Scientist: The target is a DUF488 domain-containing protein: MRPRYRASGPSSSPDRTSSQPGSRSMIQCKRVYEPASPADGRRVLVDRLWPRGIRKEALAMDDWLKEVAPSNEVRKQFCHDPALFDSFREHYRAELQAHPEHWWGLLDSAREGTLTLLYGAHDQQHNNAVVLAEFLEEELDRQQPGSSPTCYADRLS

The starting minibinder is: SRAERRFRRHKRGVERLFKELAKAAKEKKPLSEWERIYREAKKTFEEMLRKAKEAGYEIPAGDVNFLQHLLDMMQGMINHRKAEEQ

Here is the predicted structure of the unmutated complex.
């Protein structure tokens, strides 16, 4: 079981300790400038552009999924009005819904162990990785067998 | 039970077709291929519901909701692709 306090920054709302013990998959967000840890599991860069100041051979990552990042159009709208994070979240989620092919494989990674979404943005609470992590966790919840309400025919057969 | 095994086969079928559509999108297959895959997934889902009803087998609500969610995403992919071709 992972400790209540995490190194992954504030994208996880306070206190995710209600997760299932011992077998819980985990999605966390980590800035590319933080040191890698074996506890990070699979590390995937989810920005469209390479982060400033890091040579490609210097970033410990398993994959760079540029296509899962928000479009430049969505990102520019957010940057032009900092009060629009909720709007950014809505538009980015719509892009994710339209292109499951970009993120479906990340669910498999998250089921197999820890998935760490790497990002460059300075704001640790308001960025694409936070939105993607929330989105993927919602998708995992929808797909978790046996976590549904108590009156399943499968349990009765 | 036989009804449960049939349900599970249909569920896996819909899941497989969803992945097939995701792959077709990555490979930029023609829209007609996307629509064929979606029609097959929708047919599989409808057959699942019909066969379960005939057998008196109650499919878990969570599984019905999940499979409907997959179908909704497949439809959304197709709708988005159609809008791009306008």

Colleague: All structures and effects on binding here are computed, so they are plausible estimates rather than measurements.

Scientist: What happens with F18V and M73H in the binder?

Colleague: They are predicted to be very damaging. Binder F18 and M73 originally cover target P100 and W104, with M73 also reaching W103. Afterwards the binder has no reliable placement, perhaps because a smaller valine and a polar histidine cover this nonpolar patch poorly.

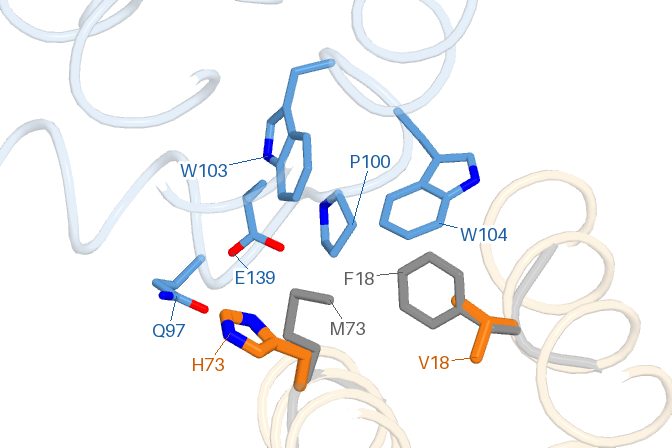
F18V and M73H are overlaid on the earlier pose near target P100, W103 and W104, with old side chains gray, new ones orange and target residues blue. Each close-up shows one of several predicted models, with close polar atoms joined by dashes; the text follows the consensus of the predictions, so the two can differ.

Scientist: What about K19W, A22E and A61E?

Colleague: The modelled interaction gets much weaker, and its geometry becomes uncertain. Binder K19 had grazed target W104, A61 had no stable partner, and A22 sat against target E101. A glutamate at 22 might repel that acid.

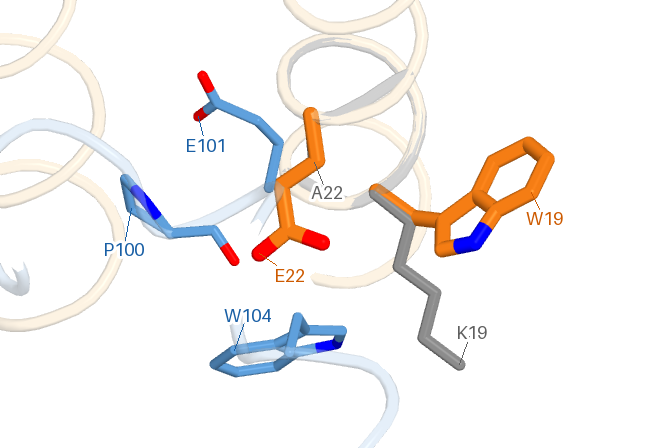
A22E and K19W are overlaid on the earlier pose near target P100, E101 and W104.

Scientist: And F18M with L70Y?

Colleague: That is expected to hurt badly. Both original side chains rest against target W104, and the variant finds no convincing fit. Losing a ring at 18 or adding a bulky one at 70 may spoil the packing.

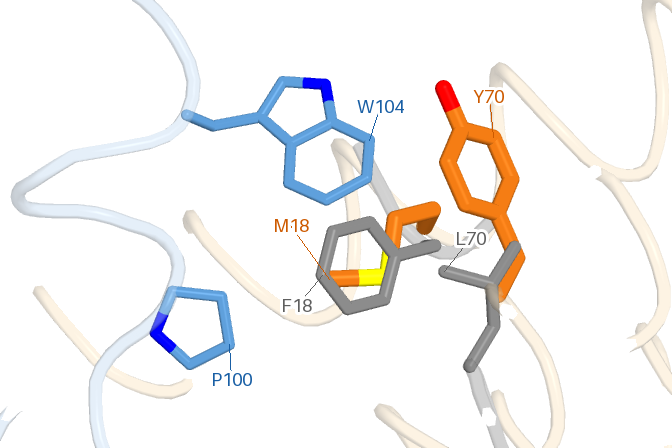
F18M and L70Y appear with target P100 and W104.

Scientist: How do K26L, E58S and A61I fare?

Colleague: They are predicted to strengthen binding, and all three enter the working design. The binder shifts, with L26 lying against target E101 as the lysine did. Loop residue 58 trades glancing contacts with target C151 and A153 for a firmer one with Y152, while I61 now brushes target R155. No single change can take the credit.

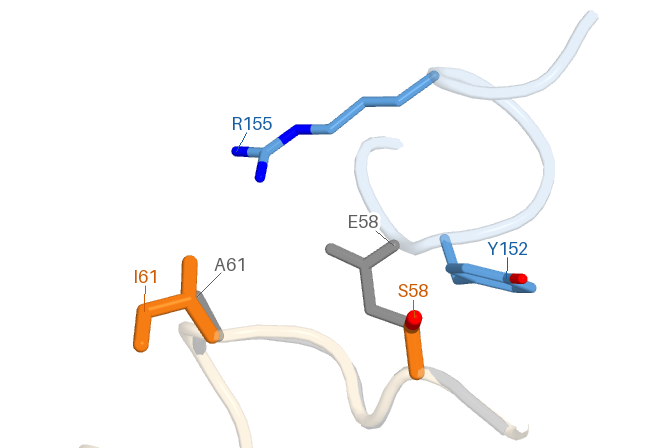
E58S and A61I appear near target Y152 and R155, with the old binder overlaid on the new pose.

Scientist: From there, what do L26K, W34L and P60D do?

Colleague: The result is expected to be a far weaker binder. Residue 26 loosens against target E101, loop residue 60 still meets target Y152, and residue 34 in helix 2 has no lasting target contact either way. These small differences hardly explain the loss.

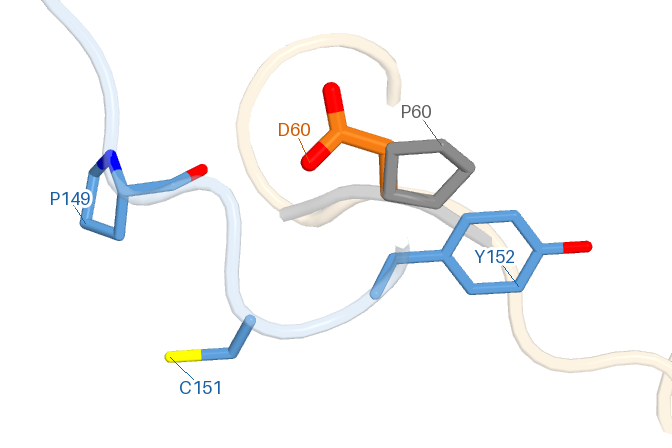
P60D appears with target P149, C151 and Y152.

Scientist: Suppose the step is I61E and H69N?

Colleague: It is predicted to weaken binding sharply. Binder H69 in helix 3 hydrogen-bonds to target E139 and leans on R142, whereas the shorter asparagine only skims them, which may be costly. As the binder shifts, residue 61 swaps a faint contact with target R155 for one with S148.

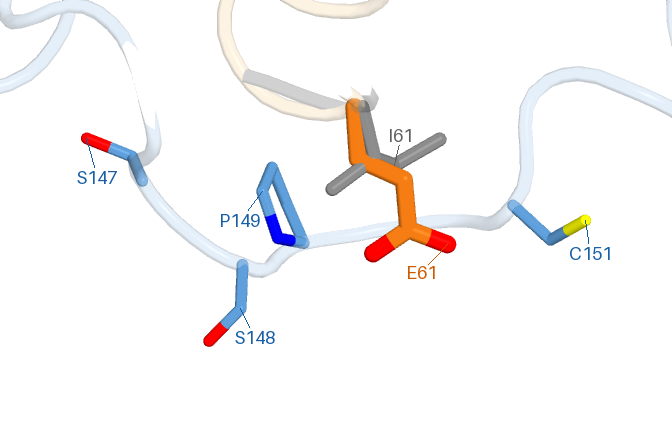
I61E appears near target S148 and P149, with the old binder overlaid on the new pose.

Scientist: What of A25L and F66Y?

Colleague: The pair is predicted to be highly damaging. Binder A25 sat against target E101 and F66 against target Q143, but the variant cannot be placed with confidence. There may be too little room for leucine or the added hydroxyl.

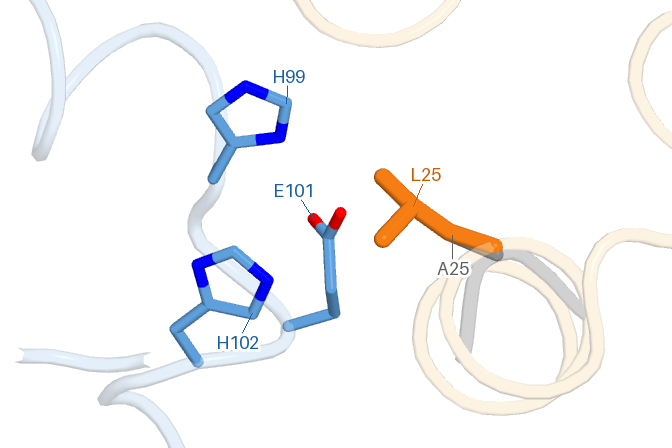
A25L is overlaid on the earlier pose near target H99, E101 and H102.

Scientist: And F66Y alongside F7R and L26K?

Colleague: The modelled interaction again gets much weaker. Binder Y66 still meets target Q143, and residue 7 has no regular target partner before or after. However, the binder moves, separating residue 26 from target E101 and M73 from target P100. Even an unchanged residue can lose a contact.

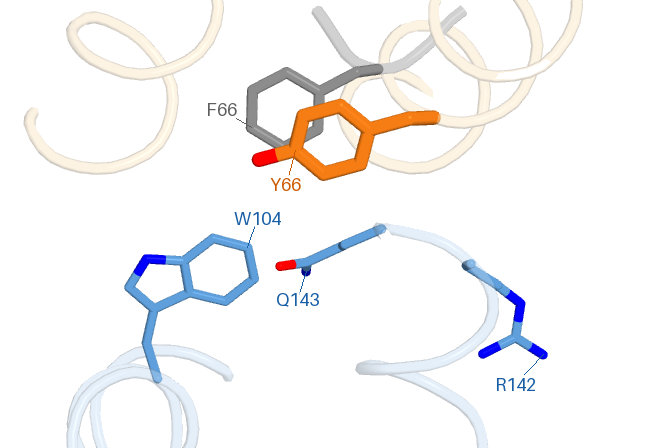
F66Y appears with target W104, R142 and Q143.

Scientist: What if L26K comes with F66H?

Colleague: That is expected to hurt greatly. The binder shifts, yet the two positions keep their respective target partners, E101 and Q143, so contacts alone give no explanation. Both replacements are more polar and may be harder to bury.

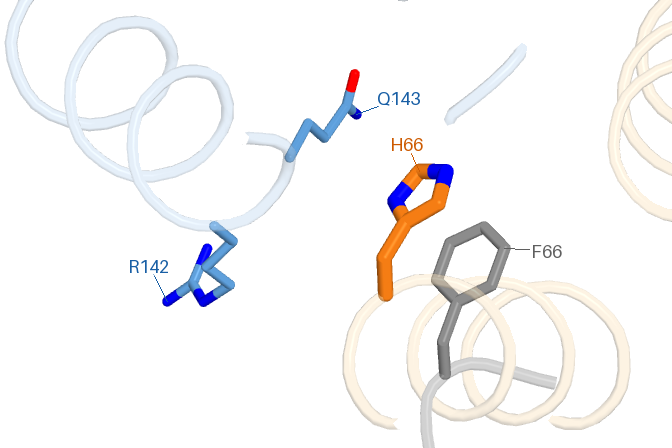
F66H appears with target R142 and Q143.

Scientist: How about M73F and M77R in helix 3?

Colleague: They are predicted to weaken binding severely, leaving no dependable arrangement. Both methionines lay against target P100, and M73 also against W103 and W104. Flexible nonpolar chains may suit that surface better than a rigid ring or a charge.

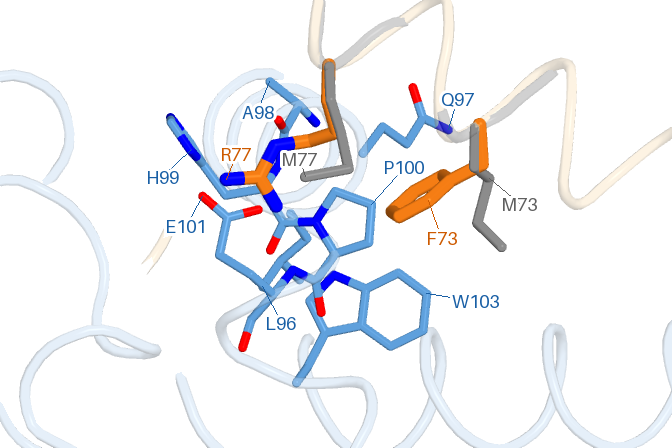
M73F and M77R are overlaid on the earlier pose near target A98, P100 and W103.

Scientist: What follows from F18W, A25S and L70F?

Colleague: This is expected to be a much weaker binder, with no clear docking position. Binder F18 and L70 both adjoined target W104, so enlarging them together could crowd it. Serine also adds polarity where A25 met target E101.

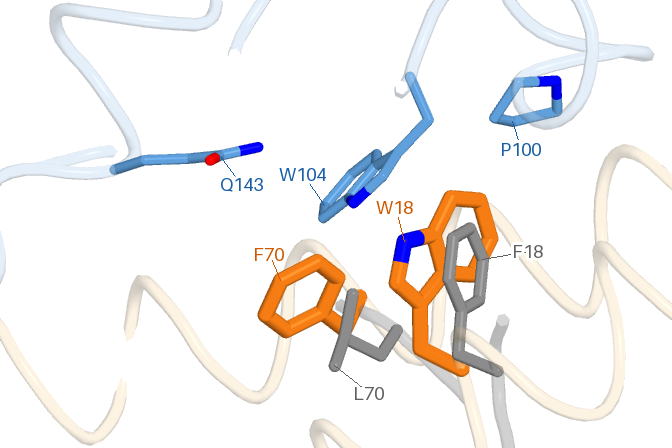
F18W and L70F appear with target P100, W104 and Q143.

Scientist: And A22E, Y57V and M77V?

Colleague: They are predicted to be very damaging, and the binder's placement becomes uncertain. Its Y57 has no consistent target contact in the working design. Glutamate at 22 may again repel target E101, while valine may fall short of target P100, which M77 reached.

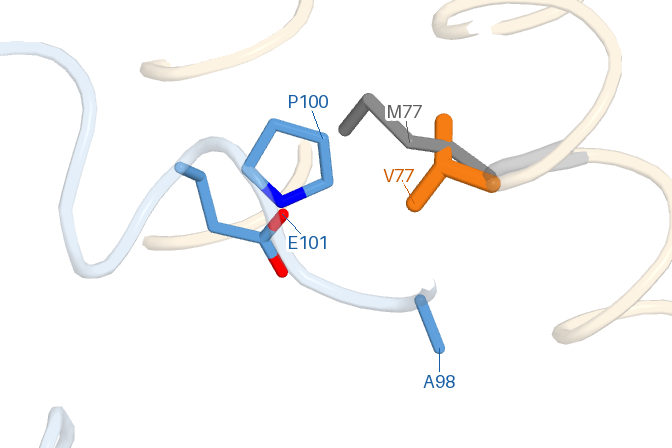
M77V is overlaid on the earlier pose near target A98, P100 and E101.

Scientist: What do L26H and S58F give?

Colleague: The modelled interaction gets far weaker. In the shifted binder, residue 26 leaves target E101 and only grazes E67. Residue 58, though larger, makes less contact with target Y152, so extra bulk need not mean better packing.

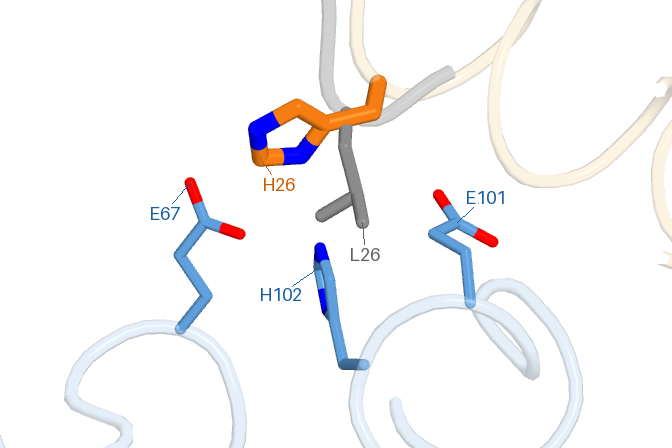
L26H appears with target E67, E101 and H102.

Scientist: How does a step with L26F, P60E and L70I go?

Colleague: It is expected to hurt a great deal. The binder moves and all three contacts fade: F26 only skims target E101, I70 only skims target W104, and E60 leaves target Y152 to brush P145. Even leucine's branching pattern may matter at 70, though this step cannot establish that.

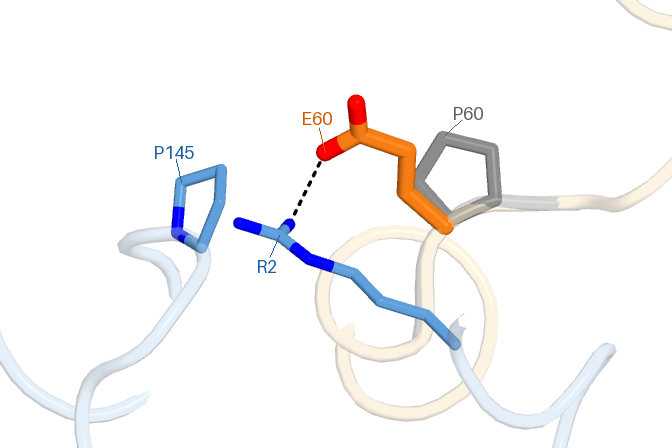
P60E appears near target R2 and P145, with the old binder overlaid on the new pose.

Scientist: What about F18Q, S58W and P60N?

Colleague: They are predicted to weaken binding greatly, and no trustworthy complex emerges. Binder S58 and P60 had both rested on target Y152. Glutamine at 18 replaces a nonpolar ring beside target W104 with an amide, plausibly a poor match.

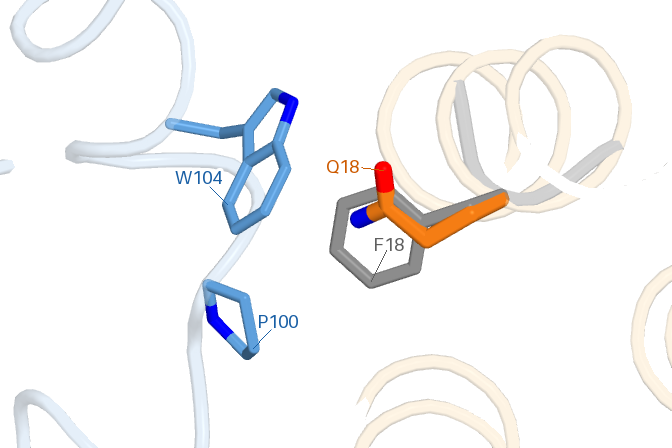
F18Q is overlaid on the earlier pose near target P100 and W104.

Scientist: And A22L with A83E?

Colleague: The pair is predicted to be advantageous, and both join the working design. Binder A22 met only target E101, whereas L22, with a shift in the pose, also reaches P100 and W104. Residue 83 has no stable target contact in either form. Wider nonpolar coverage is a plausible reason, although the changes are not tested separately.

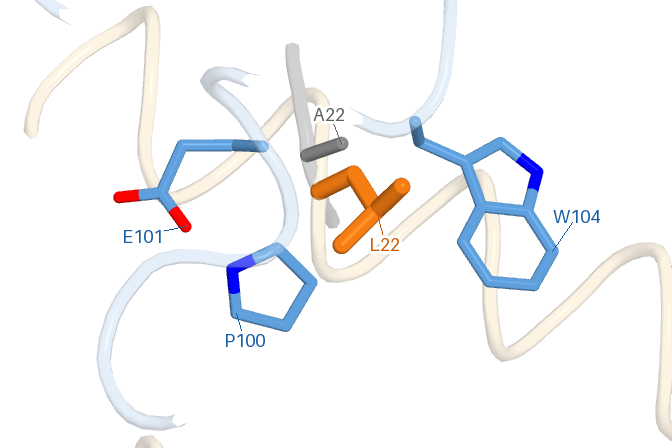
A22L appears with target P100, E101 and W104.

Scientist: On that design, what do L26Y and F66V do?

Colleague: They are predicted to be tolerated, with binding about unchanged, so the working design stays as it is. The binder shifts, its Y26 only brushes target E101 and E67, and V66 keeps the contact with target Q143. A ring at 66 seems dispensable in this setting.

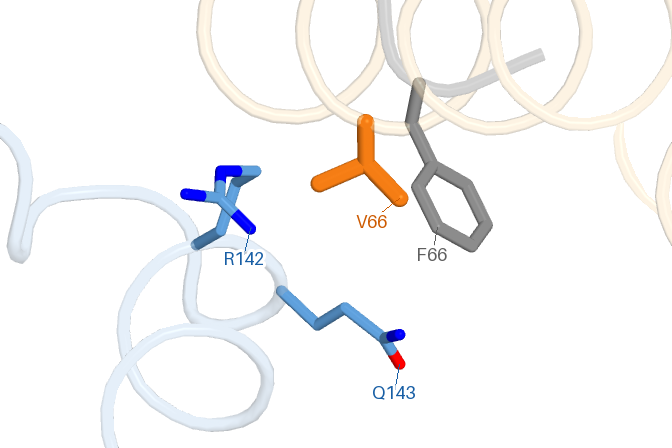
F66V appears with target R142 and Q143.

Scientist: And F66H with M73A?

Colleague: The modelled interaction gets much weaker, and the binder sits differently. Its residue 66 leaves target Q143 and grazes E101. Alanine at 73 keeps target W104 but loses P100 and W103, suggesting that methionine's reach matters.

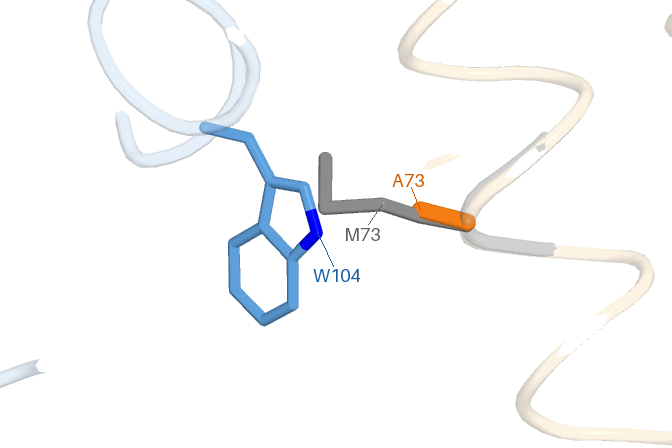
M73A appears near target W104, with the old binder overlaid on the new pose.

Scientist: Which design comes out best overall?

Colleague: The one carrying A22L, K26L, E58S, A61I and A83E, which is expected to be a much stronger binder than the start and has a confidently predicted interface: SRAERRFRRHKRGVERLFKELLKAALEKKPLSEWERIYREAKKTFEEMLRKAKEAGYSIPIGDVNFLQHLLDMMQGMINHRKEEEQ

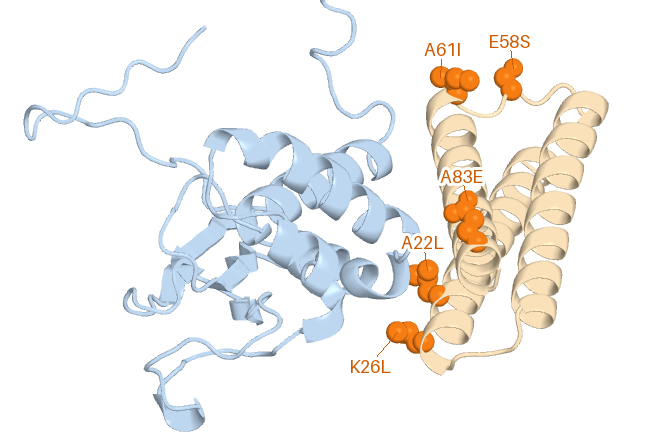
The whole final complex shows the target in pale blue, the binder in pale orange and side chains that differ from the start as orange spheres.

Scientist: So what does this target want from a binder?

Colleague: The predictions favor nonpolar side chains from helices 1 and 3 covering target P100, W103 and W104. That means a phenyl ring at binder position 18, leucines at 22 and 70, and flexible methionines at 73 and 77. Around this core, they favor a small A25 and an aliphatic L26 against target E101, and H69 hydrogen-bonding to target E139 beside R142. A nonpolar residue at 66 suits target Q143, and binder H80 rests on target A98 and H99.

Because the changes always come in groups, lessons about single positions remain inferences. Still, the predictions argue against putting polar or charged groups in the core, shrinking or enlarging residues 18 and 73, reshaping residue 70, placing an acid at 22, or giving up the hydrogen bond at 69.